Biochemist: The target is an XkdX family protein from Fructobacillus: MDKKYYWKNKRTDNEGKSIYLLKSPFGYISQDSIWQKFSDMSDSVTAFTEEEVIKWGYNPENYVKKEVEND

The starting antibody Fv, numbered sequentially along each chain, is: VH: QVQLVQSGAEVKKPGSSVKVSCKASGYTFTNDVVNWVRQAPGQGLEYLGIIIVNEDYENYNEKFKGRVTITADKSTSTAYMELSSLRSEDTAVYYCARQPFVVSVSEVTSLVWGQGTMVTVSS VL: DVVMTQSPLSLPVTLGQPASISCRSSQSHLNPPASTLLYWFQQRPGQSPRRLIYQVSNRDSGVPDRFSGSGSGTDFTLKISRVEAEDVGVYYCMQPFGFLWTFGQGTKLEIK

Predicted starting complex, target first:
């Protein structure tokens, strides 16, 4: 039973905004710069297990895991 | 069968606003993604933005710099695109395009387009 | 900004002959390799656009097998093996970056 996390890229975008892994409407894990809107999205779009992240070809070492335990 | 019916053609003066509606029929918005695209006469497709109805998420093409607002009303299964401070360059056919928000990548969802709404901006 | 560049922009073709349209993305990041995110749309005269190819090479429902897509990285191609009169229209490549769509300029296919 794998724990889910928010996945923040260790790099920022060209404007210094945080980059997170997100569920795309196209059915895959993507990444985007969403500083102001991240807290407004559900965990089904924003939270992933490490297994899911690896399955979609992302290297966990490039990301900081953030706990999802609080609303 | 899902259909998207858009509001009728509009003629607007420069500096005003237009709000185009896109109503889904035969289906209620529950877990939908609605995209907005425009096409000026004789020109290519230009993306305006997106709303993910159940996720309180909207995002916009930076080119429109806060002139565009996309909203949805779940009770009427209708999405809206409002473009303010209209210019002659905003003369175009405006399309909505809808797909379900899929939780599984193995499932290919249909992409359904509205019929388009002609917006003419002239003095 | 991500830019999608199509070539050619105008494509006159003799009926029954093959056609090829290229699309290049300015963004090379796309992850993971197995989910290359390149789409082709067709817009016939006077109609709304329709999705033709999804995820580089998969034909959408009802798309004839004379259409094929290929490519990887930043370079992609749409081919029509034998152009028919109904294929007249404008073809757009599109790549979603994050949640937003970026279209190529369009390639207008005409029968010579």
């Amino acid at each position: 039973m794998d724990k889910k996390y928010y996945w923040k890229n260790k790099r920022t975008d060209n404007e210094g905004k945080s980059i997170y892994l997100l569920k795309s409407p196209f059915g895959y894990i993507s990444q985007d710069s969403i500083w102001q809107k991240f807290s407004d999205m559900s965990d089904s779009v924003t939270a992933f297990t490490e297994e899911e992240v690896i399955k979609w070809g992302y290297n966990p070492e490039n990301y900081v895991k953030k706990e999802v335990e609080n609303d | 069968q899902v259909q998207l019916v858009q509001s009728g053609a509009e003629v607007k003066k420069p500096g005003s606003s237009v709000k185009v509606s896109c109503k889904a029929s035969g289906y209620t918005f529950t877990n939908d993604v609605v995209n907005w695209v425009r096409q000026a006469p004789g020109q290519g497709l230009e993306y305006l933005g997106i709303i993910i109805v159940n996720e309180d998420y909207e995002n916009y093409n930076e080119k429109f710099k806060g002139r565009v607002t996309i909203t949805a009303d779940k009770s009427t299964s209708t999405a809206y695109m409002e473009l303010s401070s209209l210019r002659s360059e905003d003369t175009a056919v405006y399309y909505c395009a809808r797909q379900p928000f899929v939780v599984s990548v193995s499932e290919v969802t249909s992409l359904v387009w509205g019929q388009g709404t002609m917006v003419t901006v002239s003095s | 900004d991500v830019v999608m560049t199509q070539s050619p922009l105008s494509l006159p073709v003799t009926l029954g002959q093959p056609a090829s349209i290229s699309c290049r993305s300015s963004q090379s990041h796309l992850n993971p390799p197995a989910s290359t995110l390149l789409y082709w749309f067709q817009q016939r005269p006077g109609q709304s656009p329709r999705r033709l190819i999804y995820q580089v090479s998969n034909r959408d429902s009802g798309v004839p097998d004379r259409f094929s897509g290929s490519g990887s990285g930043t370079d992609f191609t749409l081919k029509i093996s034998r152009v028919e009169a109904e294929d007249v229209g404008v073809y757009y490549c599109m790549q979603p970056f994050g949640f937003l769509w970026t279209f190529g300029q369009g390639t207008k296919l005409e029968i010579k």

Structural biologist: All the structures and binding effects here are predicted; none is measured.

Biochemist: Is the first step, heavy V105S, a gain, a loss or neutral for binding?

Structural biologist: Neutral, by prediction. This CDR-H3 valine rests against target G27 and W56, and serine keeps only the W56 contact. The extra hydrophobic surface seems dispensable. The starting design remains the parent, the best so far, on which the next mutation is made.

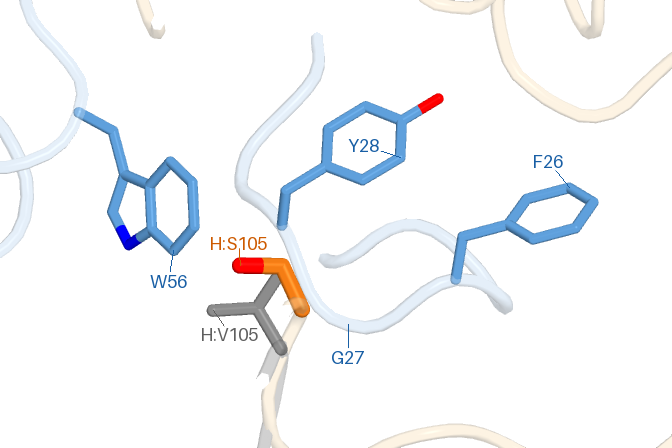
Heavy V105S, with the old side chain gray, the new one orange, and target F26, G27, Y28 and W56 blue. Here and below, any dashes link polar atoms that lie close in one sampled model; the text goes by what most predictions agree on, which may be fewer bonds.

Biochemist: Would light P33E bind less well than the parent?

Structural biologist: No, it is predicted to bind better. The CDR-L1 proline has no steady contact, whereas glutamate forms a salt bridge with target K55 and lies against target W56. Nearby, light N31 trades target Y58 for W56 and a hydrogen bond to the K55 backbone, and light H29 meets target Y28. Charge pairing and a better seated loop probably both help. This becomes the parent.

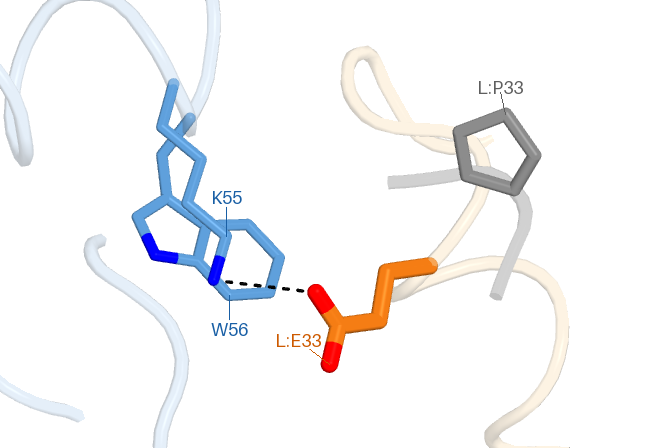
Light P33E beside target K55 and W56, with the old binder laid onto the new pose.

Biochemist: Does binding get worse or better with heavy V102A?

Structural biologist: Better, the prediction says. Both residues touch target F26, but alanine adds a backbone-to-backbone hydrogen bond with target P25. The smaller side chain may let CDR-H3 settle closer to that target loop. We carry it forward.

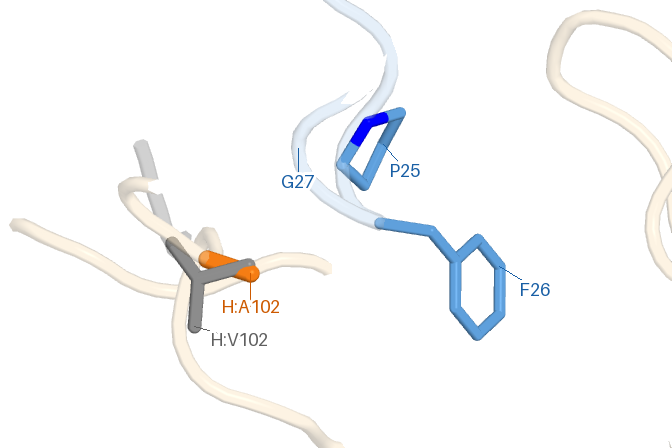
Heavy V102A with target P25, F26 and G27.

Biochemist: Does heavy F101I + light P96L push affinity up or down?

Structural biologist: Far down, as modelled. In the parent, heavy F101 covers target K23, S24, P25 and V45, while light P96 in CDR-L3 meets target F26. The variant has no reliable pose, so its contacts are unknown. Either mutation could spoil the fit around this loop, and neither is kept.

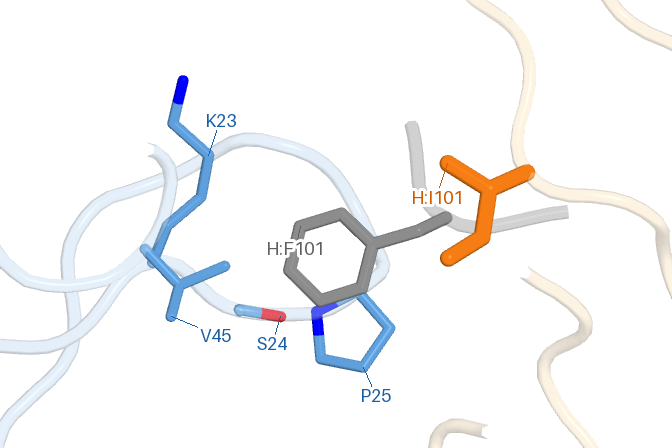
Heavy F101I laid onto the earlier design's pose, with target K23, S24, P25 and V45.

Biochemist: Can I order heavy P100E + heavy V103S without losing binding?

Structural biologist: Yes, binding is expected to improve. Heavy P100 only grazes target P25, and glutamate finds no steady partner. Heavy 103 bonds to target K23 through its backbone with either side chain. Elsewhere, heavy K65 gains a salt bridge to target E15, and light L37 leaves target F26. The contacts at the mutated sites don't explain the gain, but the pair joins the parent.

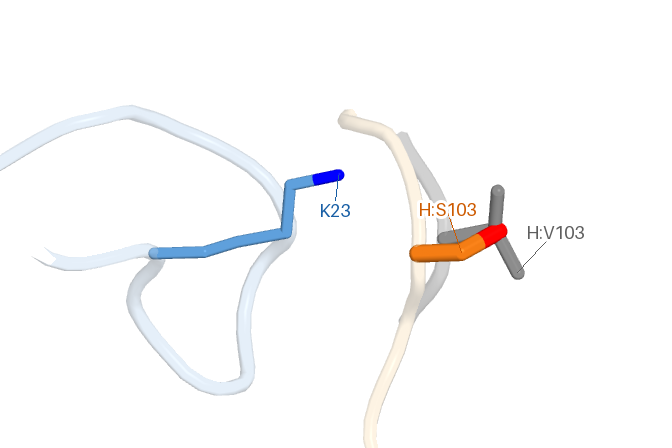
Heavy V103S with target K23.

Biochemist: Gain, loss or neutral for heavy Y57F + light A34G?

Structural biologist: A predicted loss. Without its hydroxyl, heavy 57 in CDR-H2 cannot hydrogen-bond to target D32, though the ring touches target I34 and M41. Glycine at light 34 gives up target W56, as does light E33, and light N31 loses its bond to target K55. Heavy Q99 gains a bond to the target P25 backbone, apparently too little compensation. Either mutation could be responsible, and the parent stays.

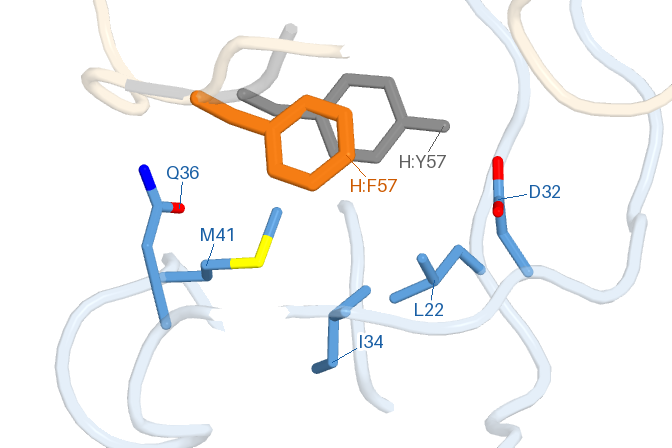
Heavy Y57F among target L22, D32, I34, Q36 and M41.

Biochemist: Would light F97H weaken binding?

Structural biologist: No, it is predicted to bind about as well. Either ring at this CDR-L3 position only brushes target Y28, so little seems to be at stake. The parent keeps phenylalanine.

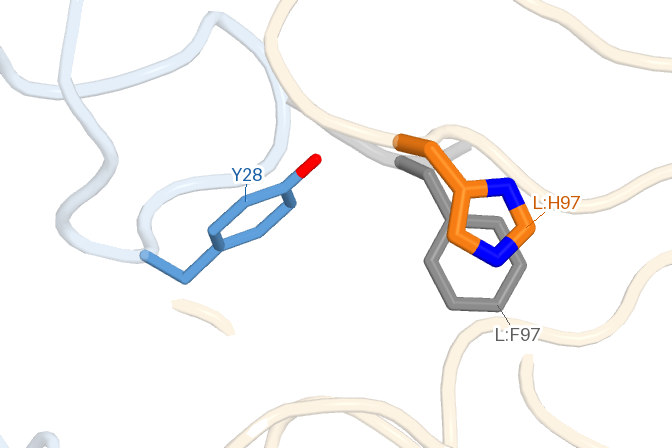
Light F97H near target Y28.

Biochemist: Is binding worse or better with light F99E?

Structural biologist: Much worse, by prediction. This CDR-L3 phenylalanine spreads across target L22, K23, S24, P25, S30 and D32. Glutamate gives up that packing and puts a negative charge near target D32, probably a double penalty. Heavy K65 also loses its salt bridge, and light A34 leaves target W56. The mutation is dropped.

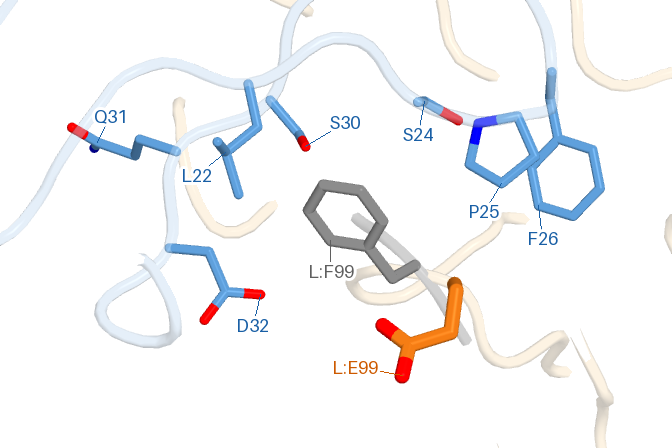
Light F99E with target L22, S24, P25, F26, S30, Q31 and D32.

Biochemist: Which way does heavy A102I + heavy V105F + light W101I push affinity?

Structural biologist: Computed affinity falls steeply, and the pose shifts. Heavy 102 exchanges its backbone bonds with target P25 and G27 for one to K23. Both it and light Y39 lose target F26, although light I101 still touches that ring. Heavy F105 reaches a broad patch including target I29, F48 and E52, but perhaps at the cost of displacing CDR-H3. No single mutation can be blamed, and the parent stands.

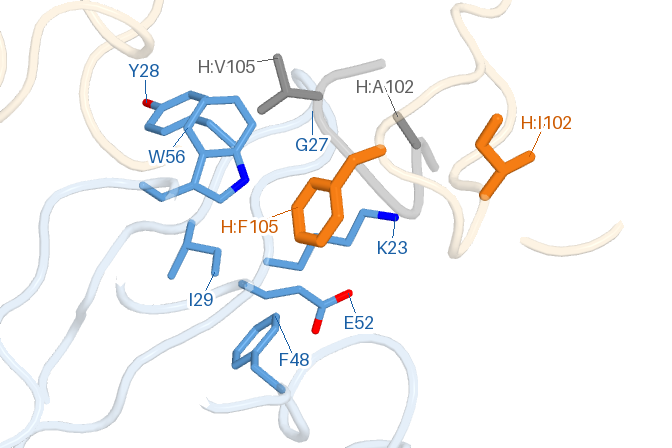
Heavy V105F and A102I with target K23, G27, Y28, I29, F48, E52 and W56, the old binder laid onto the new pose.

Biochemist: Could I order heavy A102V + light N31P and keep binding?

Structural biologist: No, a large drop is predicted. Valine keeps the backbone bonds at heavy 102, though it reverses an earlier gain. Proline at light 31 still touches target W56 but cannot donate asparagine's hydrogen bond to the target K55 backbone, and it may strain CDR-L1. New contacts from heavy D56 and E58 to target K37 don't rescue the pair, so we leave it behind.

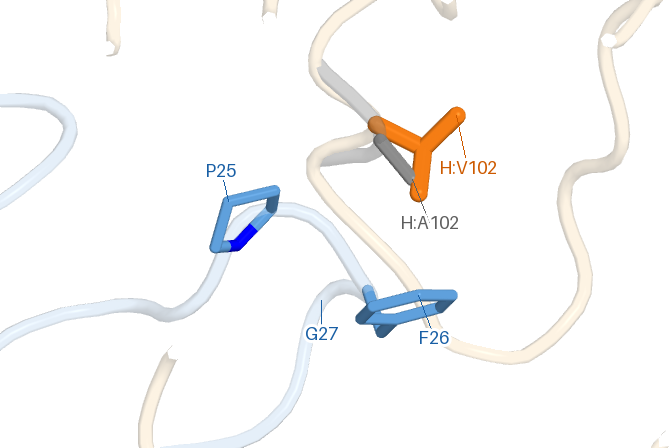
Heavy A102V with target P25, F26 and G27.

Biochemist: How would you label heavy E55S + heavy S104F: gain, loss or neutral?

Structural biologist: A large predicted loss. Heavy E55 in CDR-H2 hydrogen-bonds to both the side chain and backbone of target S42 and touches V45. The shorter serine instead meets target K37 and F38, and heavy Y57 loses target M41. Heavy 104 goes from skimming target F26 and G27 to having no steady contact. Losing the S42 bonds is a plausible cause, though the added bulk may contribute. Neither mutation is kept.

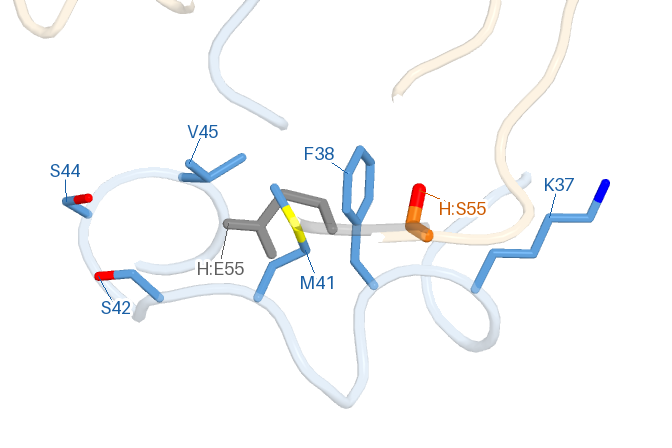
Heavy E55S with target K37, F38, M41, S42, S44 and V45.

Biochemist: Would heavy E58T + heavy S103F + light A34I bind less well than the parent?

Structural biologist: No, modelled binding improves. Heavy F103 retains the backbone bond to target K23 and adds packing against K23 and S44. Light I34 spans target Y28 and W56, where alanine reaches only W56. Heavy 58 leaves target W35 and just grazes Q36, and the heavy K65 salt bridge goes. Fuller hydrophobic packing may explain the gain, though the credit can't be divided. All three enter the parent.

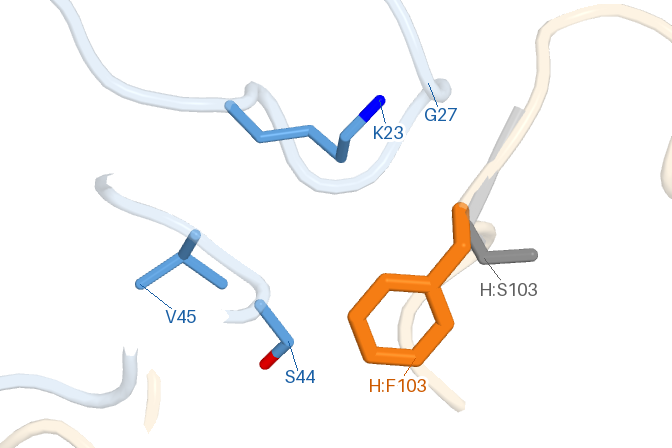
Heavy S103F with target K23, G27, S44 and V45.

Biochemist: Does heavy D56W make binding worse or better?

Structural biologist: Neither, by prediction. The aspartate bonds to target Q36 through its backbone, while tryptophan hardly reaches Q36. A few packing contacts elsewhere also disappear, so the contacts don't readily explain the tolerance. The parent is unchanged.

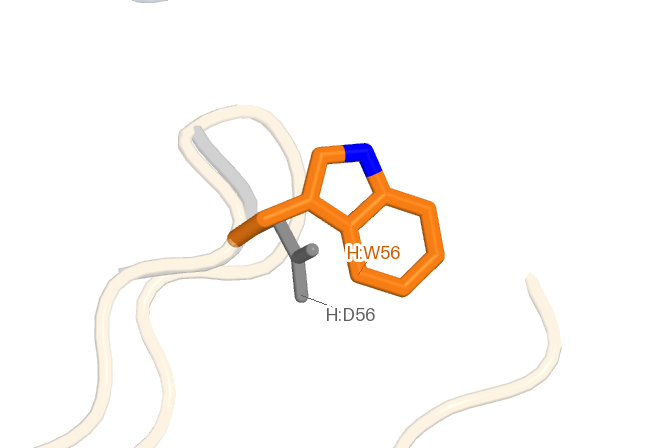
Heavy D56W, with no target residue close enough to be drawn.

Biochemist: Up or down for affinity with heavy F101W + light N31L?

Structural biologist: Sharply down, as computed. Tryptophan keeps phenylalanine's partners and adds a bond to the target S24 backbone, but heavy F103 loses its packing against target K23 and S44, which suggests crowding. Leucine at light 31 touches target W56 but lacks the amide that bonds to the target K55 backbone. Both changes could hurt, and both are dropped.

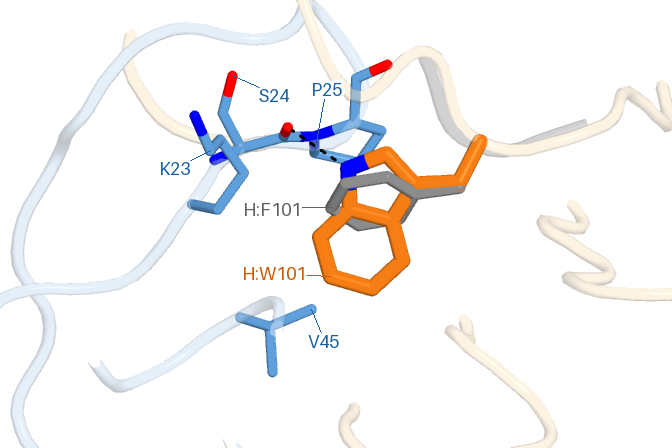
Heavy F101W with target K23, S24, P25 and V45.

Biochemist: Can I order heavy N59D + light F97S without worrying about binding?

Structural biologist: No, binding is expected to drop. Heavy N59 in CDR-H2 hydrogen-bonds to target D32, and aspartate turns that into a meeting of like charges. Light 97 stays at the fringe of target Y28. Repulsion is the likelier cause, though this step doesn't isolate it. We keep the parent.

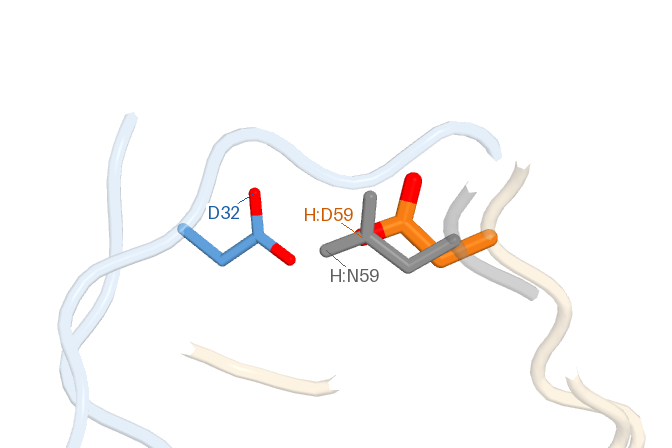
Heavy N59D beside target D32.

Biochemist: Is heavy F101Y a gain, a loss or neutral?

Structural biologist: A predicted loss. Tyrosine keeps the same packing partners and adds hydrogen bonds to the backbone of target K23 and S24, while light F99 loses target Q31. The contacts don't clearly explain it; burying the hydroxyl may cost more than its bonds repay. Phenylalanine stays.

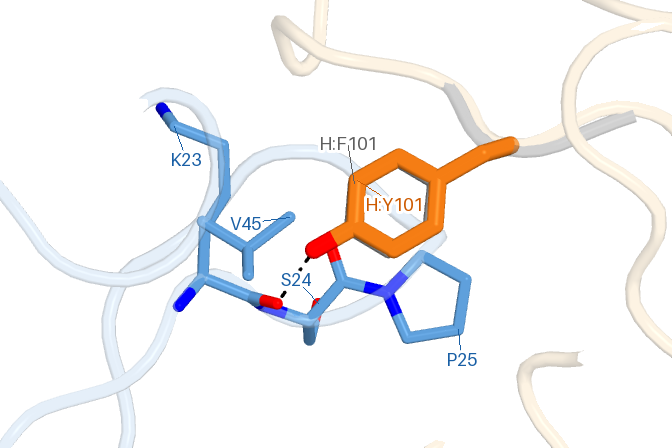
Heavy F101Y with target K23, S24, P25 and V45.

Biochemist: Would heavy F101H bind less well than the parent?

Structural biologist: No, about as well, as modelled. Histidine still covers target K23, S24 and P25, losing V45 but bonding to the K23 backbone. Heavy I50 and Q99 gain contacts with target P25, while some packing elsewhere goes. A compact ring seems to fit, with gains and losses balancing. The parent remains.

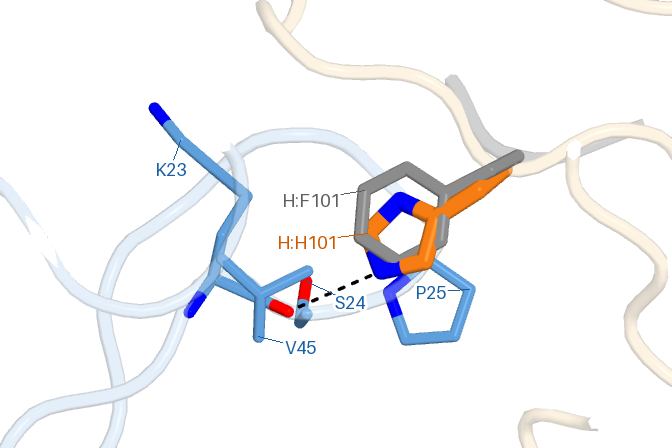
Heavy F101H with target K23, S24, P25 and V45.

Biochemist: Does binding get worse or better with light Y39W?

Structural biologist: Neither is predicted. Both aromatic residues at this CDR-L1 position lean on target F26, and the larger ring finds no new partner. Tyrosine stays.

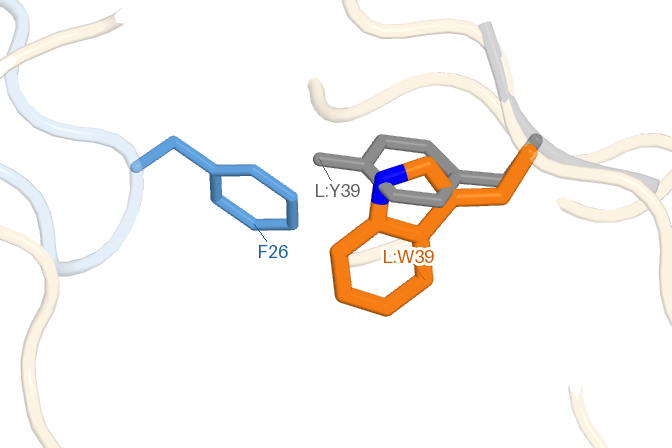
Light Y39W against target F26.

Biochemist: Which design is best overall?

Structural biologist: The one from step twelve, predicted to bind far better than the start. It carries heavy E58T + P100E + V102A + V103F and light P33E + A34I, and its interface is modelled with confidence.

Its sequence is: VH: QVQLVQSGAEVKKPGSSVKVSCKASGYTFTNDVVNWVRQAPGQGLEYLGIIIVNEDYTNYNEKFKGRVTITADKSTSTAYMELSSLRSEDTAVYYCARQEFAFSVSEVTSLVWGQGTMVTVSS VL: DVVMTQSPLSLPVTLGQPASISCRSSQSHLNPEISTLLYWFQQRPGQSPRRLIYQVSNRDSGVPDRFSGSGSGTDFTLKISRVEAEDVGVYYCMQPFGFLWTFGQGTKLEIK

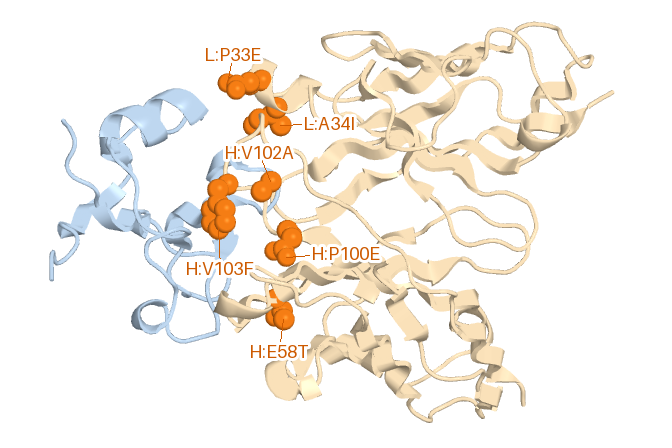
The whole final complex, with the target pale blue, the binder pale orange and the side chains that differ from the start as orange spheres.

Biochemist: What does this target want from a binder?

Structural biologist: The predictions favor close, largely aromatic packing around target residues 22 to 28. That means a compact ring, phenylalanine or histidine, at heavy 101, a small alanine at heavy 102, where the backbone does the bonding, and phenylalanine at light 99. Light Y39, P96 and W101 surround target F26.

At the target's K55 and W56 helix, they favor glutamate at light 33. With less certainty, because the mutations come in groups, they favor asparagine at light 31, isoleucine at light 34 and phenylalanine at heavy 103. The same caution applies to the polar contacts of CDR-H2: heavy E55 with target S42, and heavy Y57 and N59 with target D32.

They disfavor acidic side chains near target D32, rings larger than phenylalanine at heavy 101, and extra bulk at heavy 102. An added contact or hydrogen bond does not by itself mean better predicted binding.